# Nanobody mutations at the interface with ATP synthase subunit epsilon

Target, bacterial F0F1 ATP synthase subunit epsilon: MSHAKAANLHLTFSTPAGSVFDDRVEAVFCKALDGHMALYKGHAPLLSVLSKGLLRLMLPGKDEPVIYETHEGILSVRPHKVKIFSTHAVLFDEDTVTDPHPSTYVW

Starting nanobody binder (both chains numbered sequentially): QVQLQESGGGLVQPGGSLRLSCAASGRTISKDDASWFRQAPGKEREFVATAFPSGGLAFYADSVQGRFTVSRDNAKNTVYLQMNSLKPEDTAVYYCAIDVDDDDGEYYQYWGQGTQVTVSS

Predicted complex (target, then binder):
Amino acid sequence: MSHAKAANLHLTFSTPAGSVFDDRVEAVFCKALDGHMALYKGHAPLLSVLSKGLLRLMLPGKDEPVIYETHEGILSVRPHKVKIFSTHAVLFDEDTVTDPHPSTYVW
Amino acid sequence: QVQLQESGGGLVQPGGSLRLSCAASGRTISKDDASWFRQAPGKEREFVATAFPSGGLAFYADSVQGRFTVSRDNAKNTVYLQMNSLKPEDTAVYYCAIDVDDDDGEYYQYWGQGTQVTVSS
Repeated sequence: MSHAKAANLHLTFSTPAGSVFDDRVEAVFCKALDGHMALYKGHAPLLSVLSKGLLRLMLPGKDEPVIYETHEGILSVRPHKVKIFSTHAVLFDEDTVTDPHPSTYVW
Repeated sequence: QVQLQESGGGLVQPGGSLRLSCAASGRTISKDDASWFRQAPGKEREFVATAFPSGGLAFYADSVQGRFTVSRDNAKNTVYLQMNSLKPEDTAVYYCAIDVDDDDGEYYQYWGQGTQVTVSS
């Protein structure tokens, strides 16, 4: 199932060192000044403080999110474009293990 | 219909200053994020700074932090880039850009033609 046209939301994510992400997304999940937010196409304009935390990006045609750890920053939201600026961006250590430890975790 | 016109570039000695202007026509840009980018020969385009609509709020690349300042004059529909303590590494064509969010389900990015800044002794 193609999500590209239905998820016509663009995200740019930058740090002072440069661009971190610049592509289409289906949704952006982040923590802003007022709490956790889910941003989809069509969100009303908003300029807010990005809080330190996890930034989750839901990509078209992908089952797993791309996740970054971020510091404080600026969140600029428009109906079809989200811009995120943060002083720090580290790709969150994705779980690359698909063989769970049965005795430790619920699967 | 939206047009951006940069001006203010030129030749300047290291340590000097220049102020770039980006004048917009065909759209009032007071509510838009306005960005400056630069491109030196043989290099990829580089983000420099963004001026947000909220008074004084801006974001800068590391390479220019503390030396460059963005500002707006909404009465003139113009965004400025004040460049101080210029270095040879700042030599580039500088572009302003805005993102216009279209109700038709897309956004458009408009760019000026660029203005050359050359920092050389």

Nothing was measured in the laboratory: all structures were predicted, and each effect was judged from the computed interface.

## The L47 surface and the R78–H80 edge

The L57I/Q109R mutant altered L57 in CDR2, which lay against target L47 and I74, and Q109 in CDR3, which grazed target K81. In the prediction, it looked like a large step backward from the starting design, the initial baseline. No reliable complex was obtained. Isoleucine's branching may have fitted the hydrophobic surface poorly, or arginine may have been repelled by the lysine.

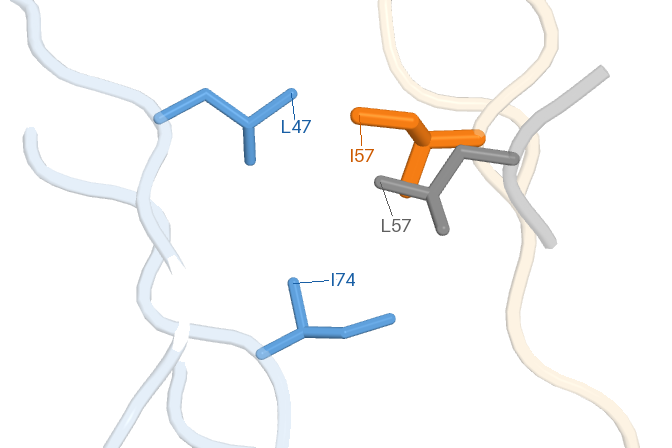
L57I beside target L47 and I74, with the old side chain in gray, the new one in orange and target residues in blue. The close-ups each come from a single predicted structure, whose polar contacts are dashed; only those that persist from model to model count as bonds in the text.

G105F replaced a CDR3 glycine whose backbone hydrogen-bonded to target N8. The predicted result was worse than the baseline. The backbone bonded to target H80 instead, suggesting that the loop had shifted without finding useful packing for the ring.

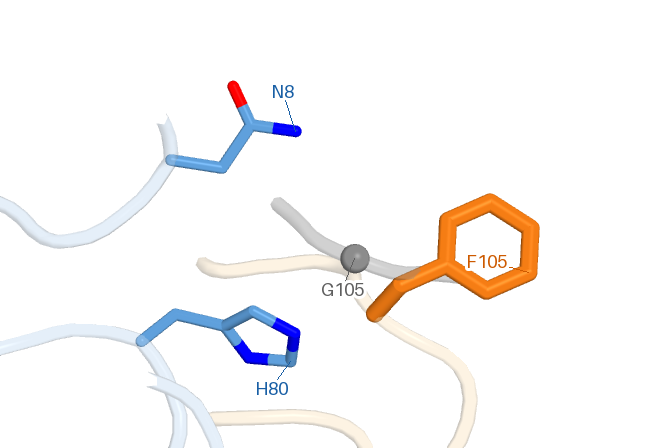
G105F with target N8 and H80.

D33H/D102S changed two aspartates. D33 in CDR1 hydrogen-bonded to target S76 and formed salt bridges with R78 and K83, while the D102 backbone bonded to target H80. The model flagged a probable large loss of affinity and could not place the binder with confidence. Losing negative charge opposite two basic residues was a plausible cause, although D33H was not tested alone.

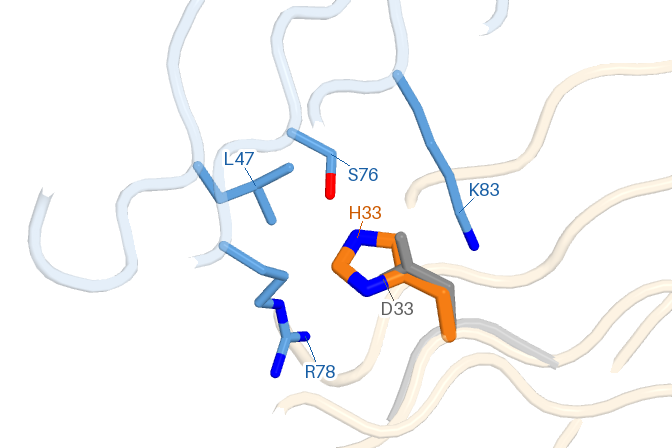
D33H overlaid on the earlier pose, with target L47, S76, R78 and K83.

## The F85 patch and the CDR3 loop

In F59W/D103P, the original F59 rested on target T15, P16, I74 and F85, whereas D103 had no stable contact. Against the target, this mutant was predicted to outperform the baseline, and it became the new one. W59 gave up T15 but extended to S86 and T87, and P103 met target P79. Binder G105 and Y107 gained hydrogen bonds to target H80 and K81, respectively, while binder D99 lost its salt bridge to K81. Broader aromatic coverage, a stiffer CDR3 or both may have helped.

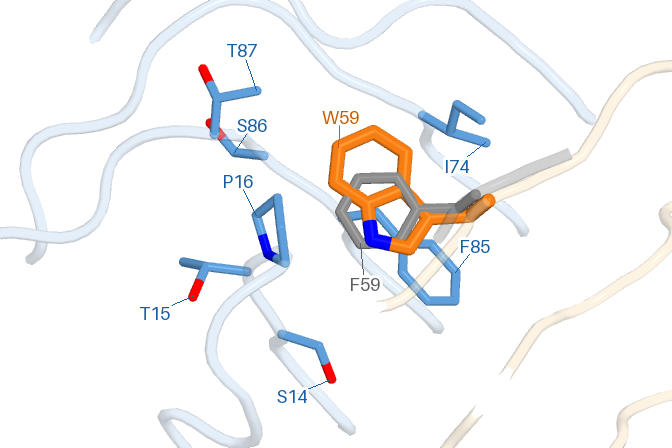
F59W with target S14, T15, P16, I74, F85, S86 and T87.

G105F/Y107S altered the glycine now bonded to target H80 and the tyrosine that packed against and hydrogen-bonded to target K81. Of baseline and mutant, neither was predicted to bind better, so the baseline stayed. Both new residues only brushed target H10 and K81. Binder D99 gained a salt bridge and a backbone hydrogen bond to target R78, possibly offsetting hydrogen bonds lost by binder K31 and D33.

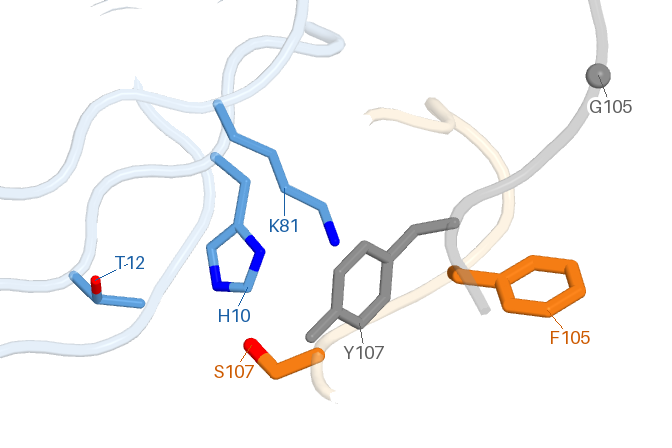
Y107S and G105F near target H10, T12 and K81, with the old binder overlaid on the new pose.

K31T/Y107S paired the same tyrosine mutation with one at K31 in CDR1, whose backbone bonded to target R78. This looked like an improvement in the prediction and became the baseline. T31 kept the backbone bond, and S107 lay only loosely against target H80 and K81. Binder D99 recovered its salt bridge to K81, although binder D101 and G105 each lost a hydrogen bond. Removing a lysine near basic R78 may have helped, as may freeing K81, but neither effect was isolated.

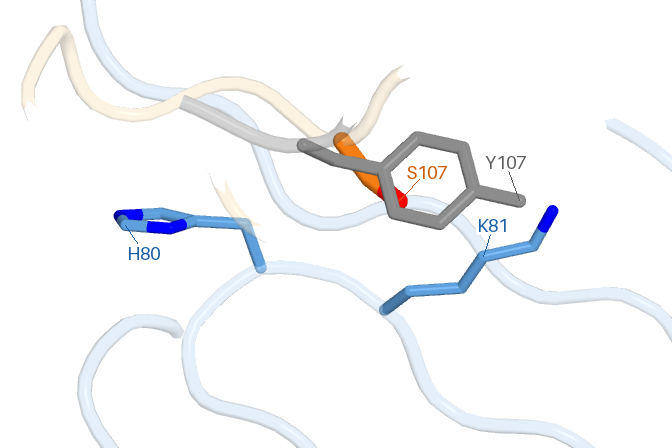
Y107S with target H80 and K81.

## The CDR2 rim and the CDR3 aspartates

S54D/D104L changed S54 in CDR2, which just reached target L47, and D104, which had no consistent partner. The computed outcome was far worse than the baseline, with no dependable binding mode. A carboxylate beside leucine may have been costly to strip of water, and the mutation at 104 also removed a charge from CDR3.

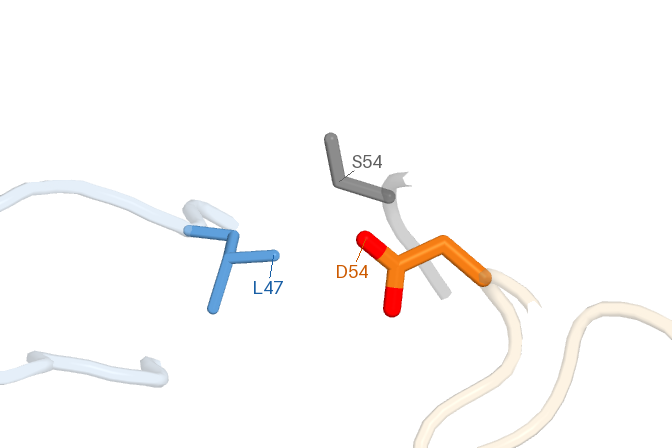
S54D beside target L47.

D101N/D102G altered D101, which packed against target R78 and H80 and hydrogen-bonded to both the side chain and backbone of H80, and D102, which skimmed H80. A large loss of predicted affinity was flagged. N101 kept only marginal contact with target R78, P79 and H80, and G102 made no lasting contact. Since asparagine nearly matches aspartate in shape, lost charge was a likely factor, perhaps alongside the added flexibility of glycine.

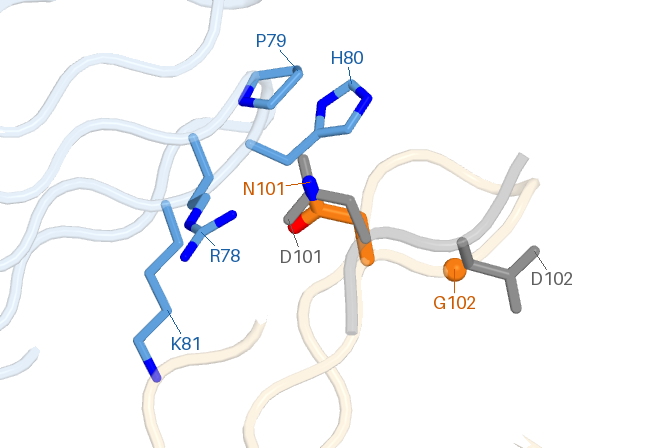
D101N and D102G with target R78, P79, H80 and K81.

D101E/G105K lengthened that same H80-binding aspartate and replaced a glycine in faint contact with target A7, N8 and H80. Its modelled performance was on par with the baseline, which was retained. E101 preserved the hydrogen bonds to H80 and lay against R78 and P79, while K105 found no regular partner. Position 101 therefore appeared to accept either acidic side chain.

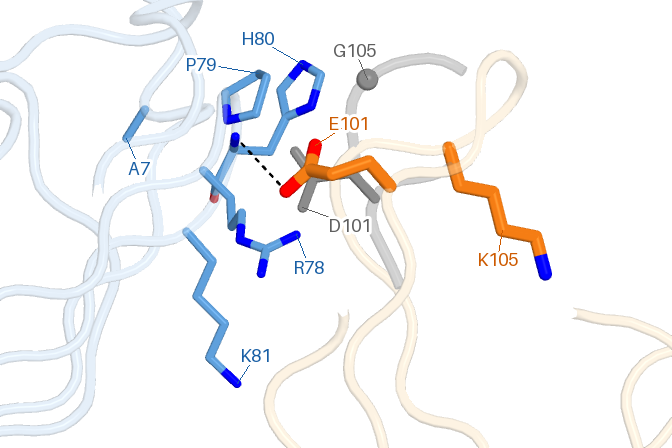
D101E and G105K with target A7, R78, P79, H80 and K81.

S54E/W59Y changed the serine bordering target L47 and the tryptophan covering target P16, I74, F85, S86 and T87. Of the two designs, the baseline was by far the better predicted binder. The mutant yielded no trustworthy pose. Charge next to L47, a smaller and more polar ring at 59, or both could have been responsible.

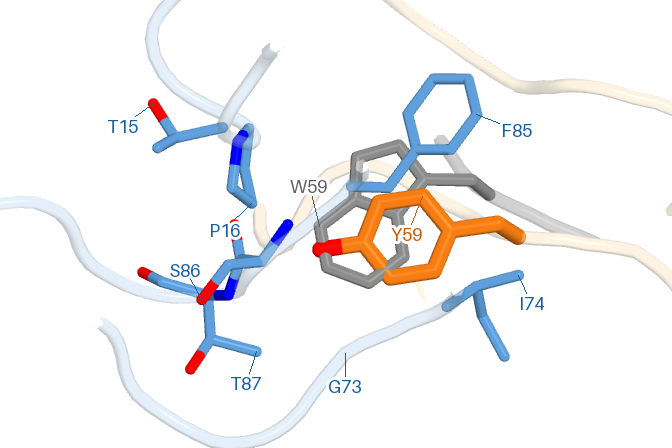
W59Y with target T15, P16, G73, I74, F85, S86 and T87.

D99Y/D101S removed D99, which formed salt bridges with target K81 and K83, together with the aspartate bonded to target H80. In the model, this was a major step backward, and the binder's position became uncertain. Neutral hydroxyl groups probably could not replace two carboxylates facing such a basic surface.

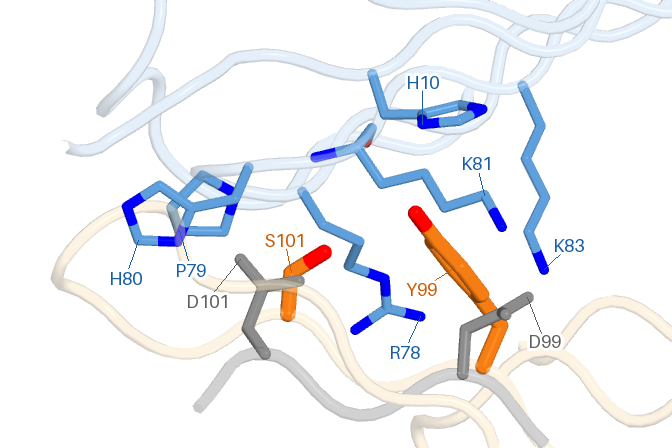
D101S and D99Y overlaid on the earlier pose, with target H10, R78, P79, H80, K81 and K83.

S54I/D99Y combined the same mutation opposite target K81 and K83 with a hydrophobic replacement for the serine near target L47. The prediction was again far below the baseline, with no convincing complex. Retaining D101 was not enough, which pointed toward the D99 salt bridges. However, each replacement of S54 had also accompanied a large predicted loss, so limited room there remained possible.

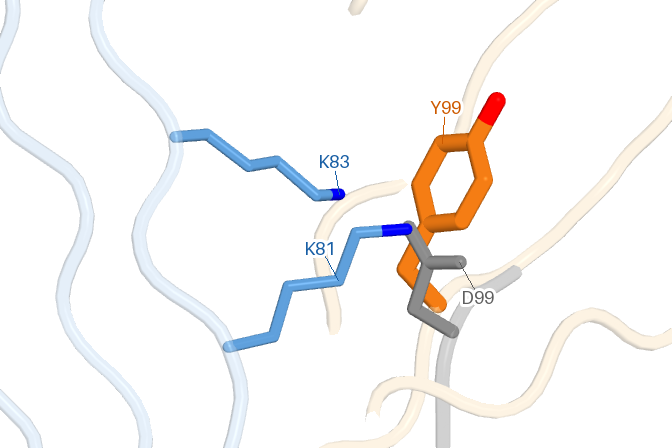
D99Y overlaid on the earlier pose, with target K81 and K83.

## The CDR2 aromatics and CDR1

F52W/D104E enlarged F52, which sat against target L47, I74, S76 and F85, and lengthened D104, which lacked a steady partner. The model flagged a severe loss of affinity and settled on no reliable pose. Because D104E conserved charge, crowding by the larger ring seemed the likelier explanation.

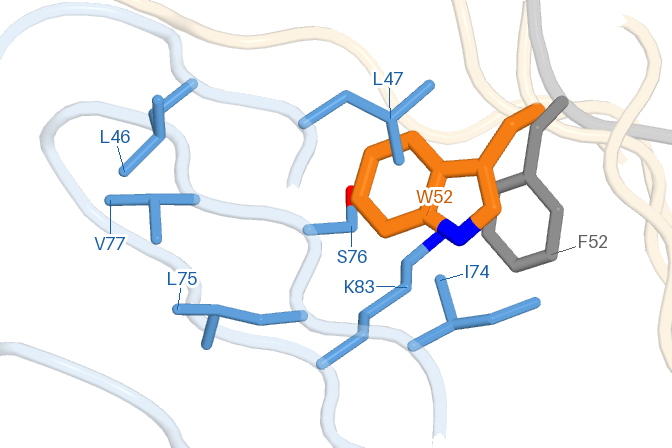
F52W overlaid on the earlier pose, with target L46, L47, I74, L75, S76, V77 and K83.

D33V/D101H replaced the aspartate engaging target S76, R78 and K83 and the one engaging target R78 and H80. This mutant was predicted to perform far worse than the baseline and could not be docked with confidence. Valine offers no side-chain hydrogen bonds, and neither new residue could balance the target's positive charge, which probably accounted for the loss.

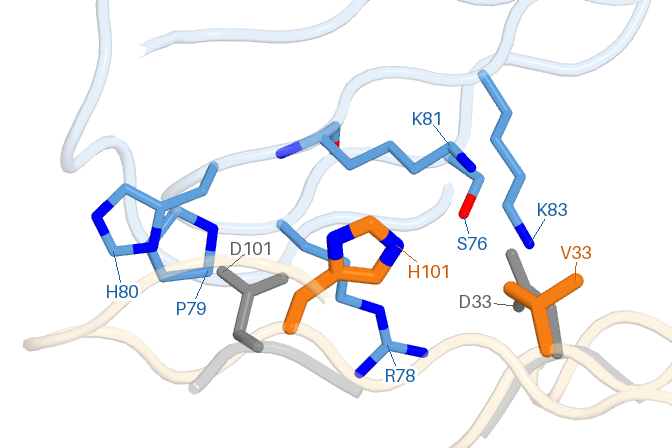
D101H and D33V overlaid on the earlier pose, with target S76, R78, P79, H80, K81 and K83.

D33N/D101G altered the same two aspartates flanking target R78. Between mutant and baseline, the prediction strongly preferred the baseline, and the mutant had no well-defined pose. Asparagine can hydrogen-bond but cannot form salt bridges, so polarity alone at 33 appeared insufficient, at least with the side chain at 101 gone.

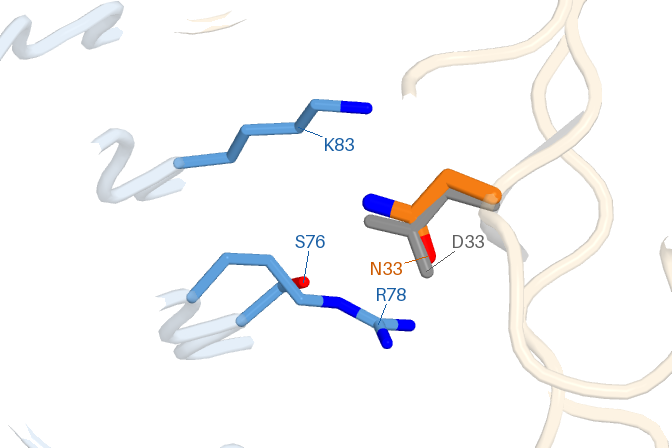
D33N overlaid on the earlier pose, with target S76, R78 and K83.

F52Y added a single hydroxyl to the ring lying against target L47, I74, S76 and F85. Even alone, it looked like a large step backward in the prediction, leaving no credible complex. Together with the tryptophan mutant, this suggested a snug, largely nonpolar site that accepted neither extra bulk nor a buried polar group.

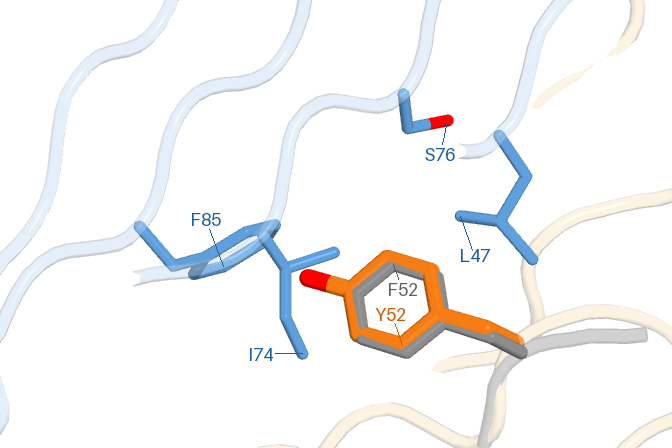
F52Y overlaid on the earlier pose, with target L47, I74, S76 and F85.

A34M changed a CDR1 alanine that had no persistent target contact. The computed outcome was better than the baseline, and the mutation was carried forward. M34 also stayed clear of the target, but binder D101 regained a hydrogen bond to the backbone of target K81. The effect was presumably indirect, perhaps through packing within the nanobody that steadied its loops.

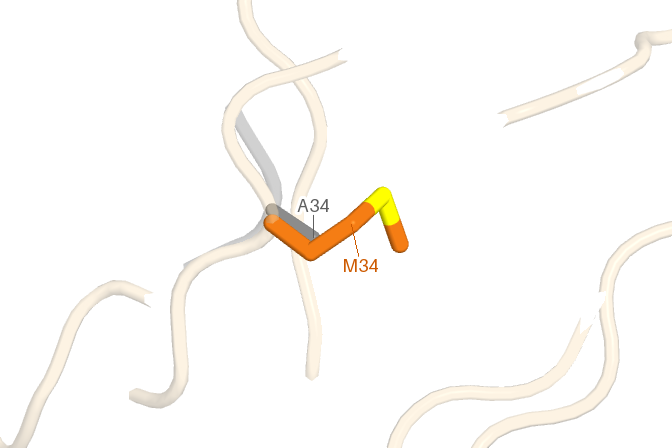
A34M, with no target residue close enough to be drawn.

D33F/W59I replaced the aspartate bound to target S76, R78 and K83 and the tryptophan spanning target P16, I74 and F85 through T87. A large drop in predicted affinity was flagged, with no secure placement of the binder. The pair probably weakened the charged and hydrophobic contacts at once.

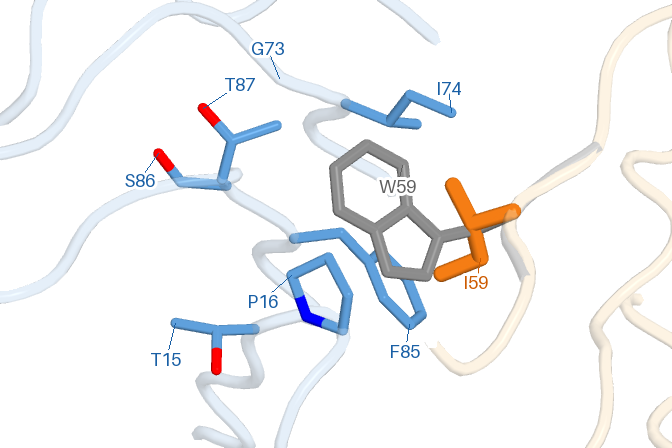
W59I overlaid on the earlier pose, with target T15, P16, G73, I74, F85, S86 and T87.

## The whole interface

The best design was K31T/A34M/F59W/D103P/Y107S, which had a confidently modelled interface and was predicted to bind far better than the starting nanobody.

Final sequence: QVQLQESGGGLVQPGGSLRLSCAASGRTISTDDMSWFRQAPGKEREFVATAFPSGGLAWYADSVQGRFTVSRDNAKNTVYLQMNSLKPEDTAVYYCAIDVDDPDGESYQYWGQGTQVTVSS

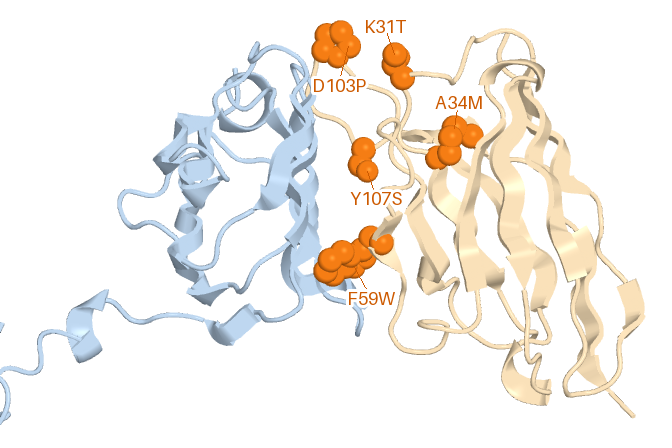
The final complex, with the target in pale blue, the binder in pale orange and side chains differing from the start as orange spheres.

The predictions favored a binder that served two surfaces. On the target's largely hydrophobic patch around L47, I74 and F85, they favored phenylalanine at binder position 52, leucine at 57 and tryptophan at 59. On the basic stretch from target R78 to K83, they favored aspartate at binder positions 33 and 99 and an acidic residue at 101. Binder D62 and E106 added contacts with target P16 and R24, respectively, but were never varied. Methionine at 34 was favored despite making no direct contact, while T31, P103 and S107 were gained only in combinations.

The predictions argued against enlarging F52 or adding a hydroxyl to it, the clearest isolated result, and gave no support to phenylalanine at 105. On the evidence of paired mutations, they also disfavored neutralizing D33, D99 or D101, shrinking W59, and replacing S54 with an acidic or bulkier residue.